Mutating a minibinder against a BadM/Rrf2 family regulator

The starting design was a 66-residue helical minibinder with no reliably predicted position on its target, a BadM/Rrf2 family transcriptional regulator from Proteinivoraceae.

Target sequence: MRLTTKGEYGVRALAALAHHYKQGPLTLKEIAQREHLPELYLEQIFRELKKAGIIESIRGPKGGYILAKDPKELTVGDAIRVLEGPIGPVECVIENSSVEGCCTKEDNCITKFVWAKLRDSMTKVLDEIKFEDIVKDIK

Starting binder: SMTKEEIMEMFTNFDEDDFDIFDEVFDGVEGAEGIIKNLRKEFKKNKKPTKKMKKLFEDLVEKYES

Predicted starting complex, target first:
Amino acid sequence: MRLTTKGEYGVRALAALAHHYKQGPLTLKEIAQREHLPELYLEQIFRELKKAGIIESIRGPKGGYILAKDPKELTVGDAIRVLEGPIGPVECVIENSSVEGCCTKEDNCITKFVWAKLRDSMTKVLDEIKFEDIVKDIK
Amino acid sequence: SMTKEEIMEMFTNFDEDDFDIFDEVFDGVEGAEGIIKNLRKEFKKNKKPTKKMKKLFEDLVEKYES
Repeated sequence: MRLTTKGEYGVRALAALAHHYKQGPLTLKEIAQREHLPELYLEQIFRELKKAGIIESIRGPKGGYILAKDPKELTVGDAIRVLEGPIGPVECVIENSSVEGCCTKEDNCITKFVWAKLRDSMTKVLDEIKFEDIVKDIK
Repeated sequence: SMTKEEIMEMFTNFDEDDFDIFDEVFDGVEGAEGIIKNLRKEFKKNKKPTKKMKKLFEDLVEKYES
């Protein structure tokens, strides 16, 4: 997994939507202001999240964005996969990897077992954390 | 406002729709309009980021803070 500011910003923005869940939509501007995030970067991020069905847009003067999935069911792993791609510490051990030869052609990469074990732990952690859990921990 | 690093991150997975965002990010930056036009042409031709497009975008980002 290559966690960039994109993934961080996406998770923070989704947490804001989860916190506001069933209280109406939030605009990009409102989310950017609450989380101190660049509005134009959030525009790109939300375009991706909307394509993936994680959020929906609501039209009109009181419109904005809402979660398309219940925060009790939406995981951090779900968001990270949309924004950053398959989870894994290095390319050759990402989730569901069919990328052969991302290491040398030799299948004797001495540390591959270590990275695969780390990938499994990362996946487990990210898929166990629901956005509702984040909201409860913040208040 | 965005940092150069954040702008470069936008480039890594951009698509055709992101050119309207780039127009806004670089609005008022001298020479940016021409570079973005060239990027649009290269994207239409290749349908994915190339090394040439990356170099053009890096030049554009360098102008962002000057």

All structures and outcomes here were computed, not measured, and each design was judged at its predicted interface. Mutations were made in the binder, always on the best design so far, called the baseline.

The first design combined M to L at position 2, I to V at 21 and P to F at 49, and it underperformed in silico. Neither it nor the starting design had a dependable placement, so contacts could not explain the difference.

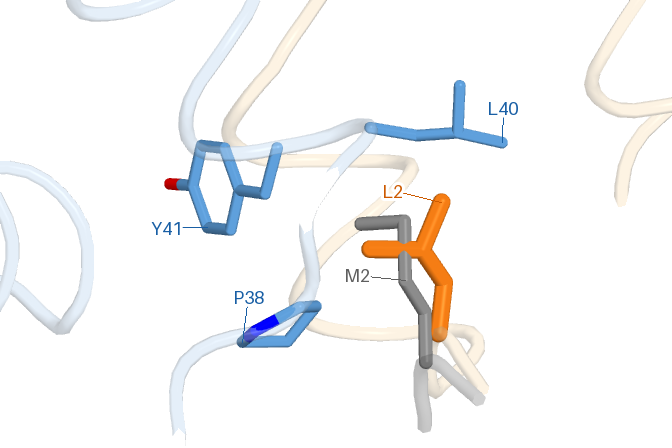
M to L at position 2, with the old side chain in gray, the new one in orange and target P38, L40 and Y41 in blue. Only one of the repeated predictions is pictured each time, with dashes for its possible hydrogen bonds; the text counts only contacts that most of the models share.

With E to R at position 24, in the binder's second helix, the modelled interaction got stronger. A defined pose emerged, with the arginine lying against target L40 and forming a salt bridge to target E43. The original glutamate would presumably have repelled E43. This became the baseline.

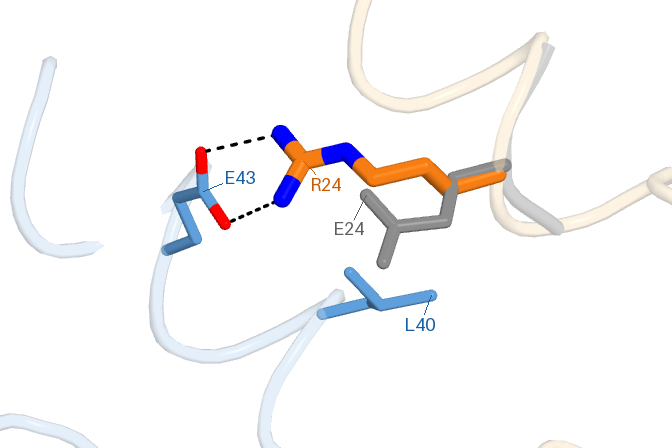
E to R at position 24, beside target L40 and E43.

E to D at position 6, in the first helix, left the modelled interaction essentially unchanged. The glutamate had rested against target Y9 and Y41 and hydrogen-bonded to Y9, whereas the shorter aspartate kept only Y41. Binder E9 also lost hydrogen bonds, while binder M2 reached target L40, perhaps compensating. The baseline kept E6.

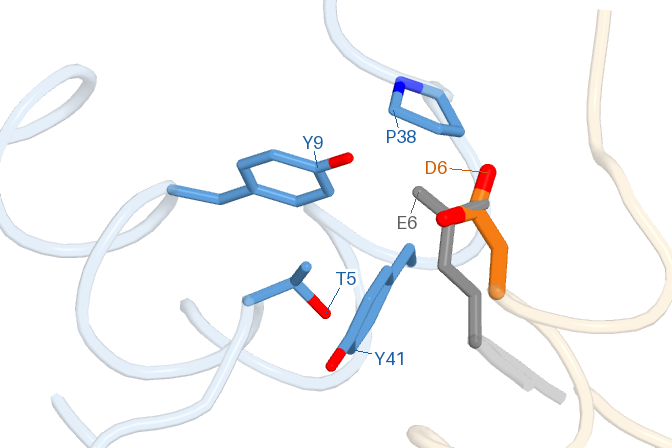
E to D at position 6, near target T5, Y9, P38 and Y41.

Changing D to S at position 15 and D to V at both 17 and 18 made the modelled interaction much weaker. Binder D15 had paired with target K51, D17 had lain against target R47 with a backbone hydrogen bond, and D18 had engaged target Q44 and R47. No reliable pose remained, plausibly because so much negative charge had gone from opposite a basic patch.

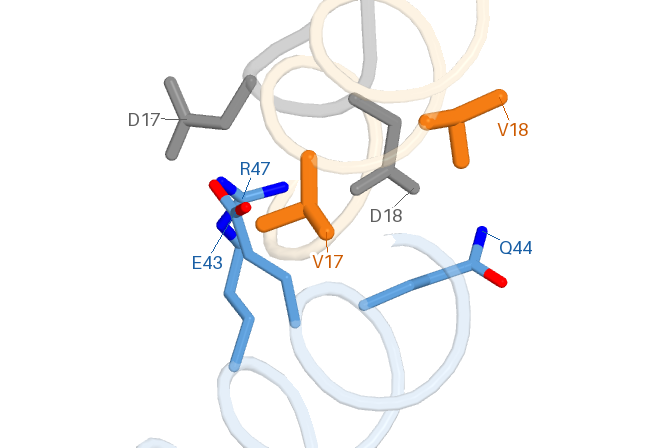
D to V at positions 17 and 18, overlaid on the baseline pose near target E43, Q44 and R47.

The design with E to I at position 6 underperformed badly in silico and could not be placed with confidence. Isoleucine is branched and nonpolar, so it probably could neither lie along the target's tyrosines as glutamate had nor replace the hydrogen bond to Y9.

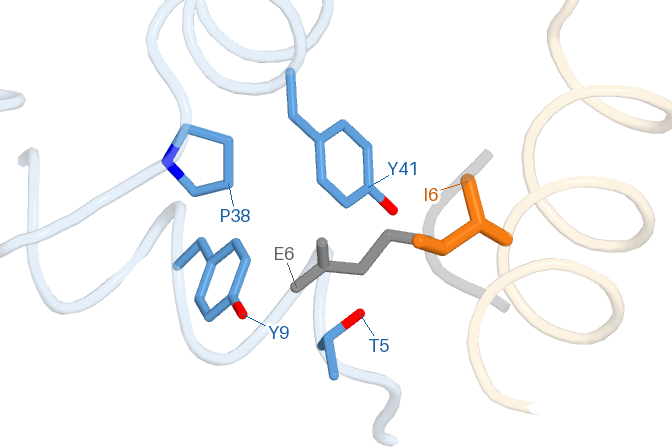
E to I at position 6, overlaid on the baseline pose near target Y9 and Y41.

I to Y at position 21 weakened the modelled interaction. The isoleucine had nestled among target L40, E43, Q44 and R47, and with tyrosine the pose became uncertain. The ring was probably too bulky for that space.

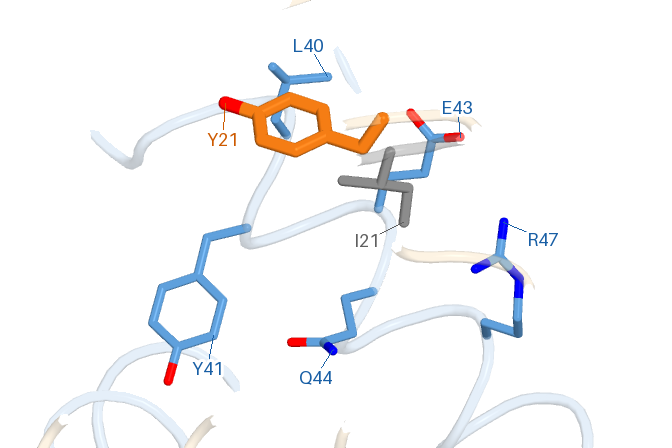
I to Y at position 21, overlaid on the baseline pose among target L40, E43, Q44 and R47.

Next came T to S at position 3, F to M at 14 and D to Y at 15, and this design far outperformed the baseline in silico. Position 3 had no consistent contact either way, and position 14 only grazed target Q44 before and after. In the same loop as 14, Y15 gave up the salt bridge to target K51 and settled against target E48, while binder D17 took over K51. Adding an aromatic contact while keeping the lysine paired may explain the gain, though no mutation was tested alone. All three were carried forward.

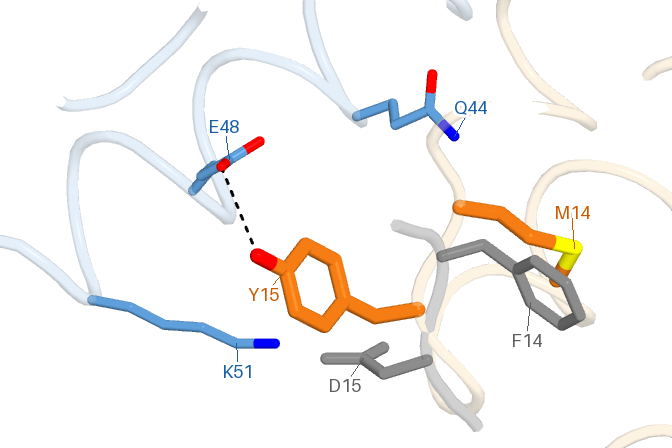
D to Y at position 15 and F to M at 14, with target Q44, E48 and K51.

The modelled interaction became far weaker with E to Q at position 6, D to N at 18 and V to A at 25. Binder E6 had held target Y9 and Y41, D18 had bonded to target Q44 and R47, and V25 had covered target L40. Each substitution was conservative, but together they removed charge and hydrophobic surface, and the pose was no longer trustworthy.

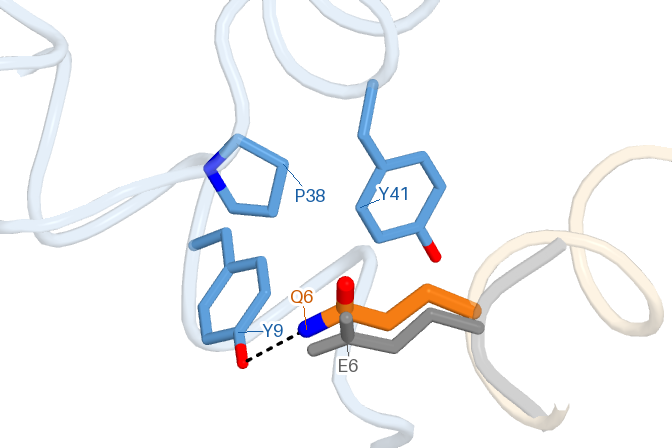
E to Q at position 6, near target Y9, P38 and Y41.

A design carrying E to D at position 9, D to K at 27 and D to E at 59 outperformed the baseline in silico. Positions 27 and 59 had no lasting target contact before or after. In the first helix, E9 had hydrogen-bonded to target Y41, whereas D9 sat against target T4 and hydrogen-bonded to T5, including its backbone. Aspartate suits the start of a helix, where backbone amides lie exposed. Binder M10 and T12 gained backbone hydrogen bonds to target K6, and binder N13 bonded to the backbone of target V82, although the salt bridge from binder D18 to target R47 was lost. This design became the baseline.

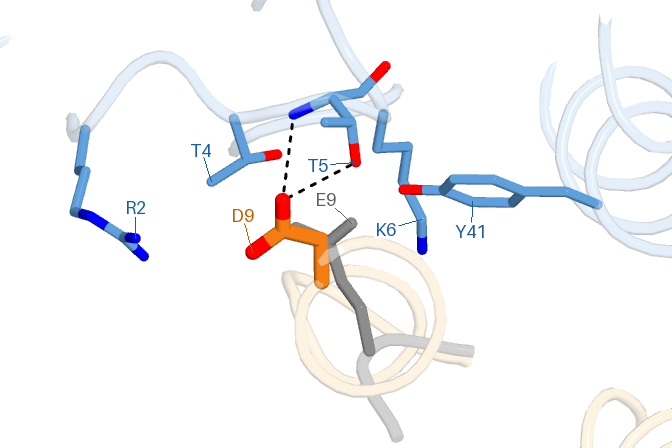
E to D at position 9, with target T4, T5, K6 and Y41.

Reversing one mutation, D to E at position 9, made the modelled interaction much weaker. The longer side chain still hydrogen-bonded to target T5, but left T4 and reached back to Y41. The binder shifted, and its M10 and T12 lost their backbone bonds to target K6. This isolated D9 as important, probably because its shorter reach let the neighbouring backbone seat properly.

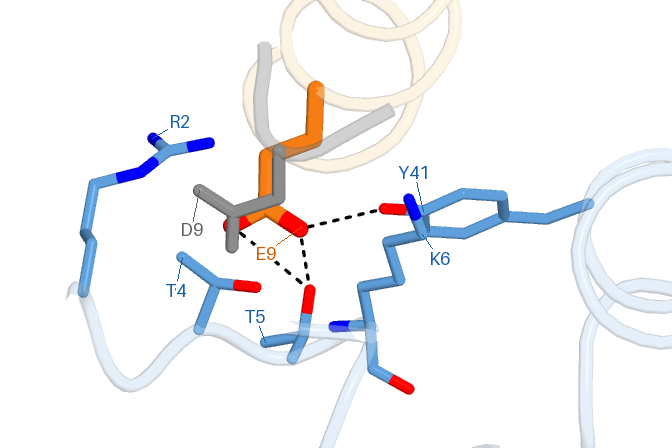
D to E at position 9, with target T4, T5, K6 and Y41.

Tried on this baseline, E to D at position 6 underperformed by a wide margin in silico. Like the glutamate, the aspartate touched target T5, Y9 and Y41 and hydrogen-bonded to Y9. However, the pose moved, pulling binder D9 off target T4 and the T5 backbone, and breaking the bond from binder M10 to target K6. The same mutation had been neutral earlier, which suggested that length here mattered once the network around D9 existed.

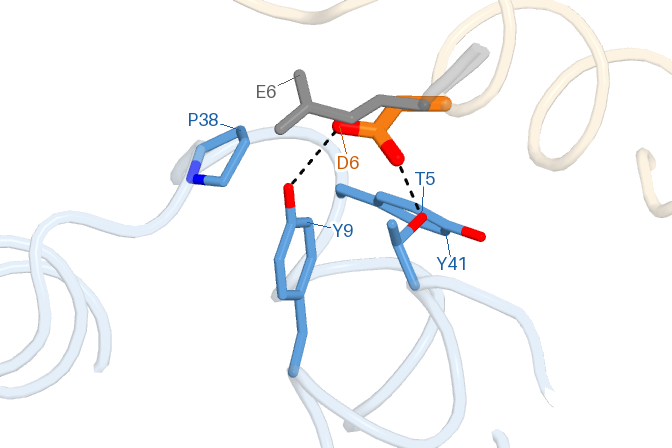
E to D at position 6, with target T5, Y9, P38 and Y41.

Combining E to K at position 5, E to D at 6 and S to Q at 66 also left the modelled interaction far weaker. Binder K5 merely brushed target T5, and position 66 stayed out of contact. Binder D6 kept target Y9 but traded T5 and Y41 for P38. The pose shifted again and the backbone bonds to target K6 were lost, much as with D6 alone.

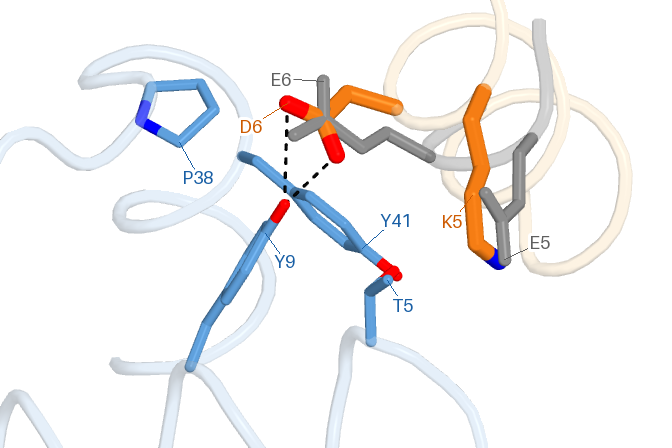
E to D at position 6 and E to K at 5, near target T5, Y9, P38 and Y41.

D to N at position 9, D to S at 17 and D to Y at 20 gave a design that heavily underperformed in silico and had no settled placement. These aspartates had engaged target T4 and T5, K51, and R47 respectively. Losing charge at both ends of the interface was a likely cause, but the individual effects could not be separated.

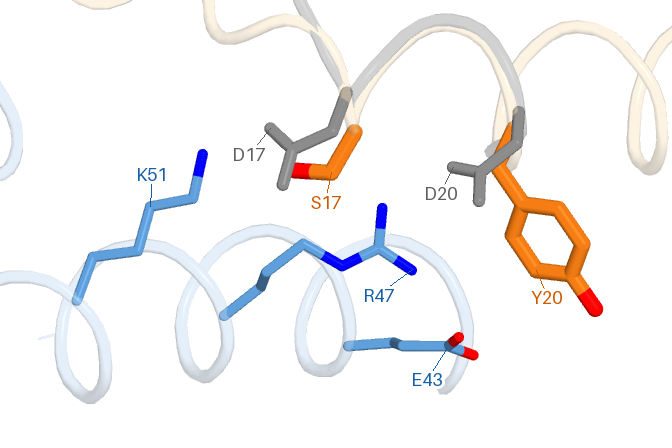
D to S at position 17 and D to Y at 20, overlaid on the baseline pose near target E43, R47 and K51.

With N to I at position 13, I to V at 21 and R to Q at 24, the modelled interaction got much weaker and the pose became unreliable. Isoleucine could not reproduce the side-chain hydrogen bonding of N13, which had bonded to the backbone of target V82. Valine offered less bulk against target E43, Q44 and R47, and glutamine could not keep the salt bridge to E43. Any of these may have contributed.

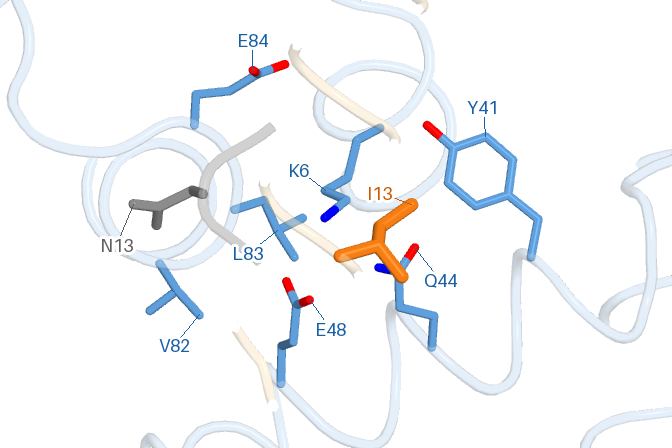
N to I at position 13, overlaid on the baseline pose near target K6, V82, L83 and E84.

The design with E to M at position 6, N to Q at 13 and D to E at 17 underperformed severely in silico. Methionine lacked the carboxylate that had engaged target Y9, while the other mutations lengthened residues that had contacted target V82 and E84, and R47 and K51. No dependable pose was found, hinting that reach mattered as well as polarity.

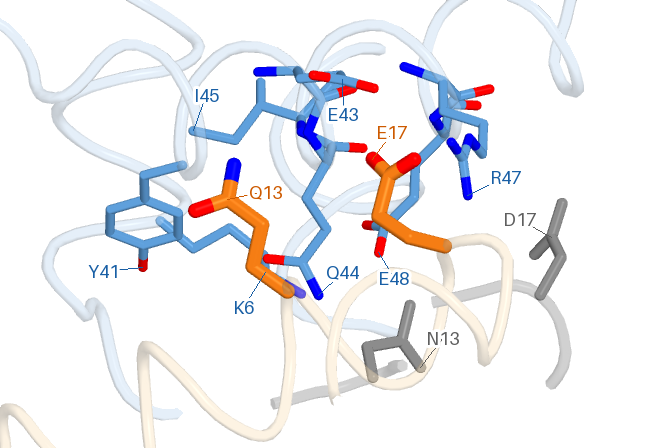
N to Q at position 13 and D to E at 17, overlaid on the baseline pose near target K6, Q44, R47 and E48.

Y to R at position 64, in the fourth helix, weakened the modelled interaction. Neither residue steadily touched the target, yet binder E6 lost target Y41, and binder D9 moved from target T4 toward Y41. The effect was presumably indirect, and the contacts did not reveal its cause.

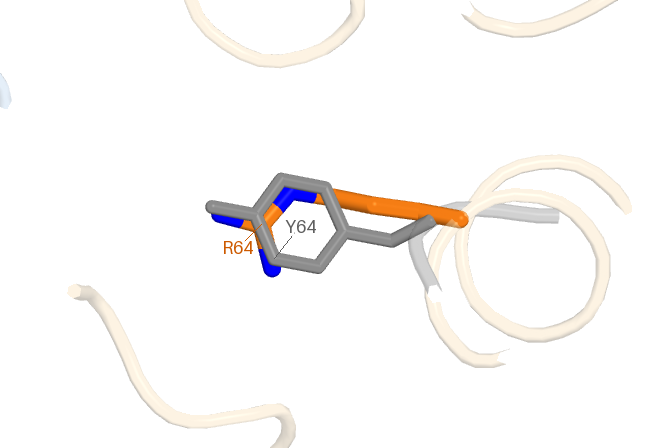
Y to R at position 64, with the baseline overlaid on the new pose and no target residue close enough to draw.

The best design overall was therefore the one that introduced D9. It had a confidently predicted interface and far outperformed the starting design in silico, carrying S3, D9, M14, Y15, R24, K27 and E59.

Final binder: SMSKEEIMDMFTNMYEDDFDIFDRVFKGVEGAEGIIKNLRKEFKKNKKPTKKMKKLFEELVEKYES

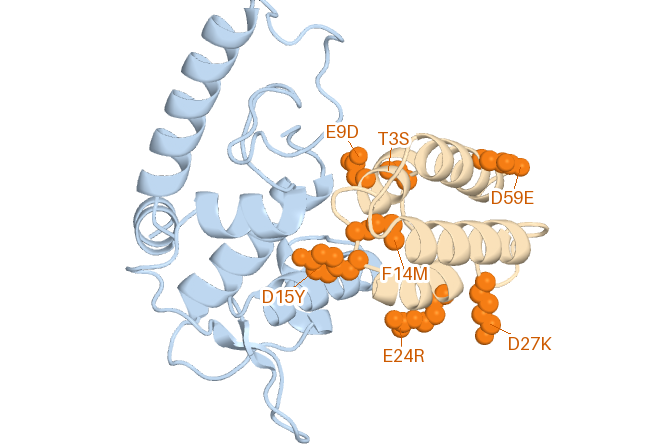
The final complex, with the target in pale blue, the binder in pale orange and side chains that differ from the start as orange spheres.

Against this target, the predictions favored acids of particular lengths in the binder's first helix: glutamate at 6 for target Y9 and Y41, and aspartate at 9 for target T4 and T5. These accompanied backbone bonds from binder M10 and T12 to target K6. Along the second helix, they favored arginine at 24 opposite target E43 and a medium-sized aliphatic residue, isoleucine, at 21. Less directly, since they were only changed in combinations, they supported asparagine at 13 for the target V82 backbone, tyrosine at 15 against target E48 and K51, aspartates at 17, 18 and 20 facing target Q44, R47 and K51, and valine at 25 over target L40. They disfavored stripping away the acidic residues, shortening E6 alongside D9, lengthening D9, putting a large ring at 21, and replacing the binder's outlying Y64 with arginine.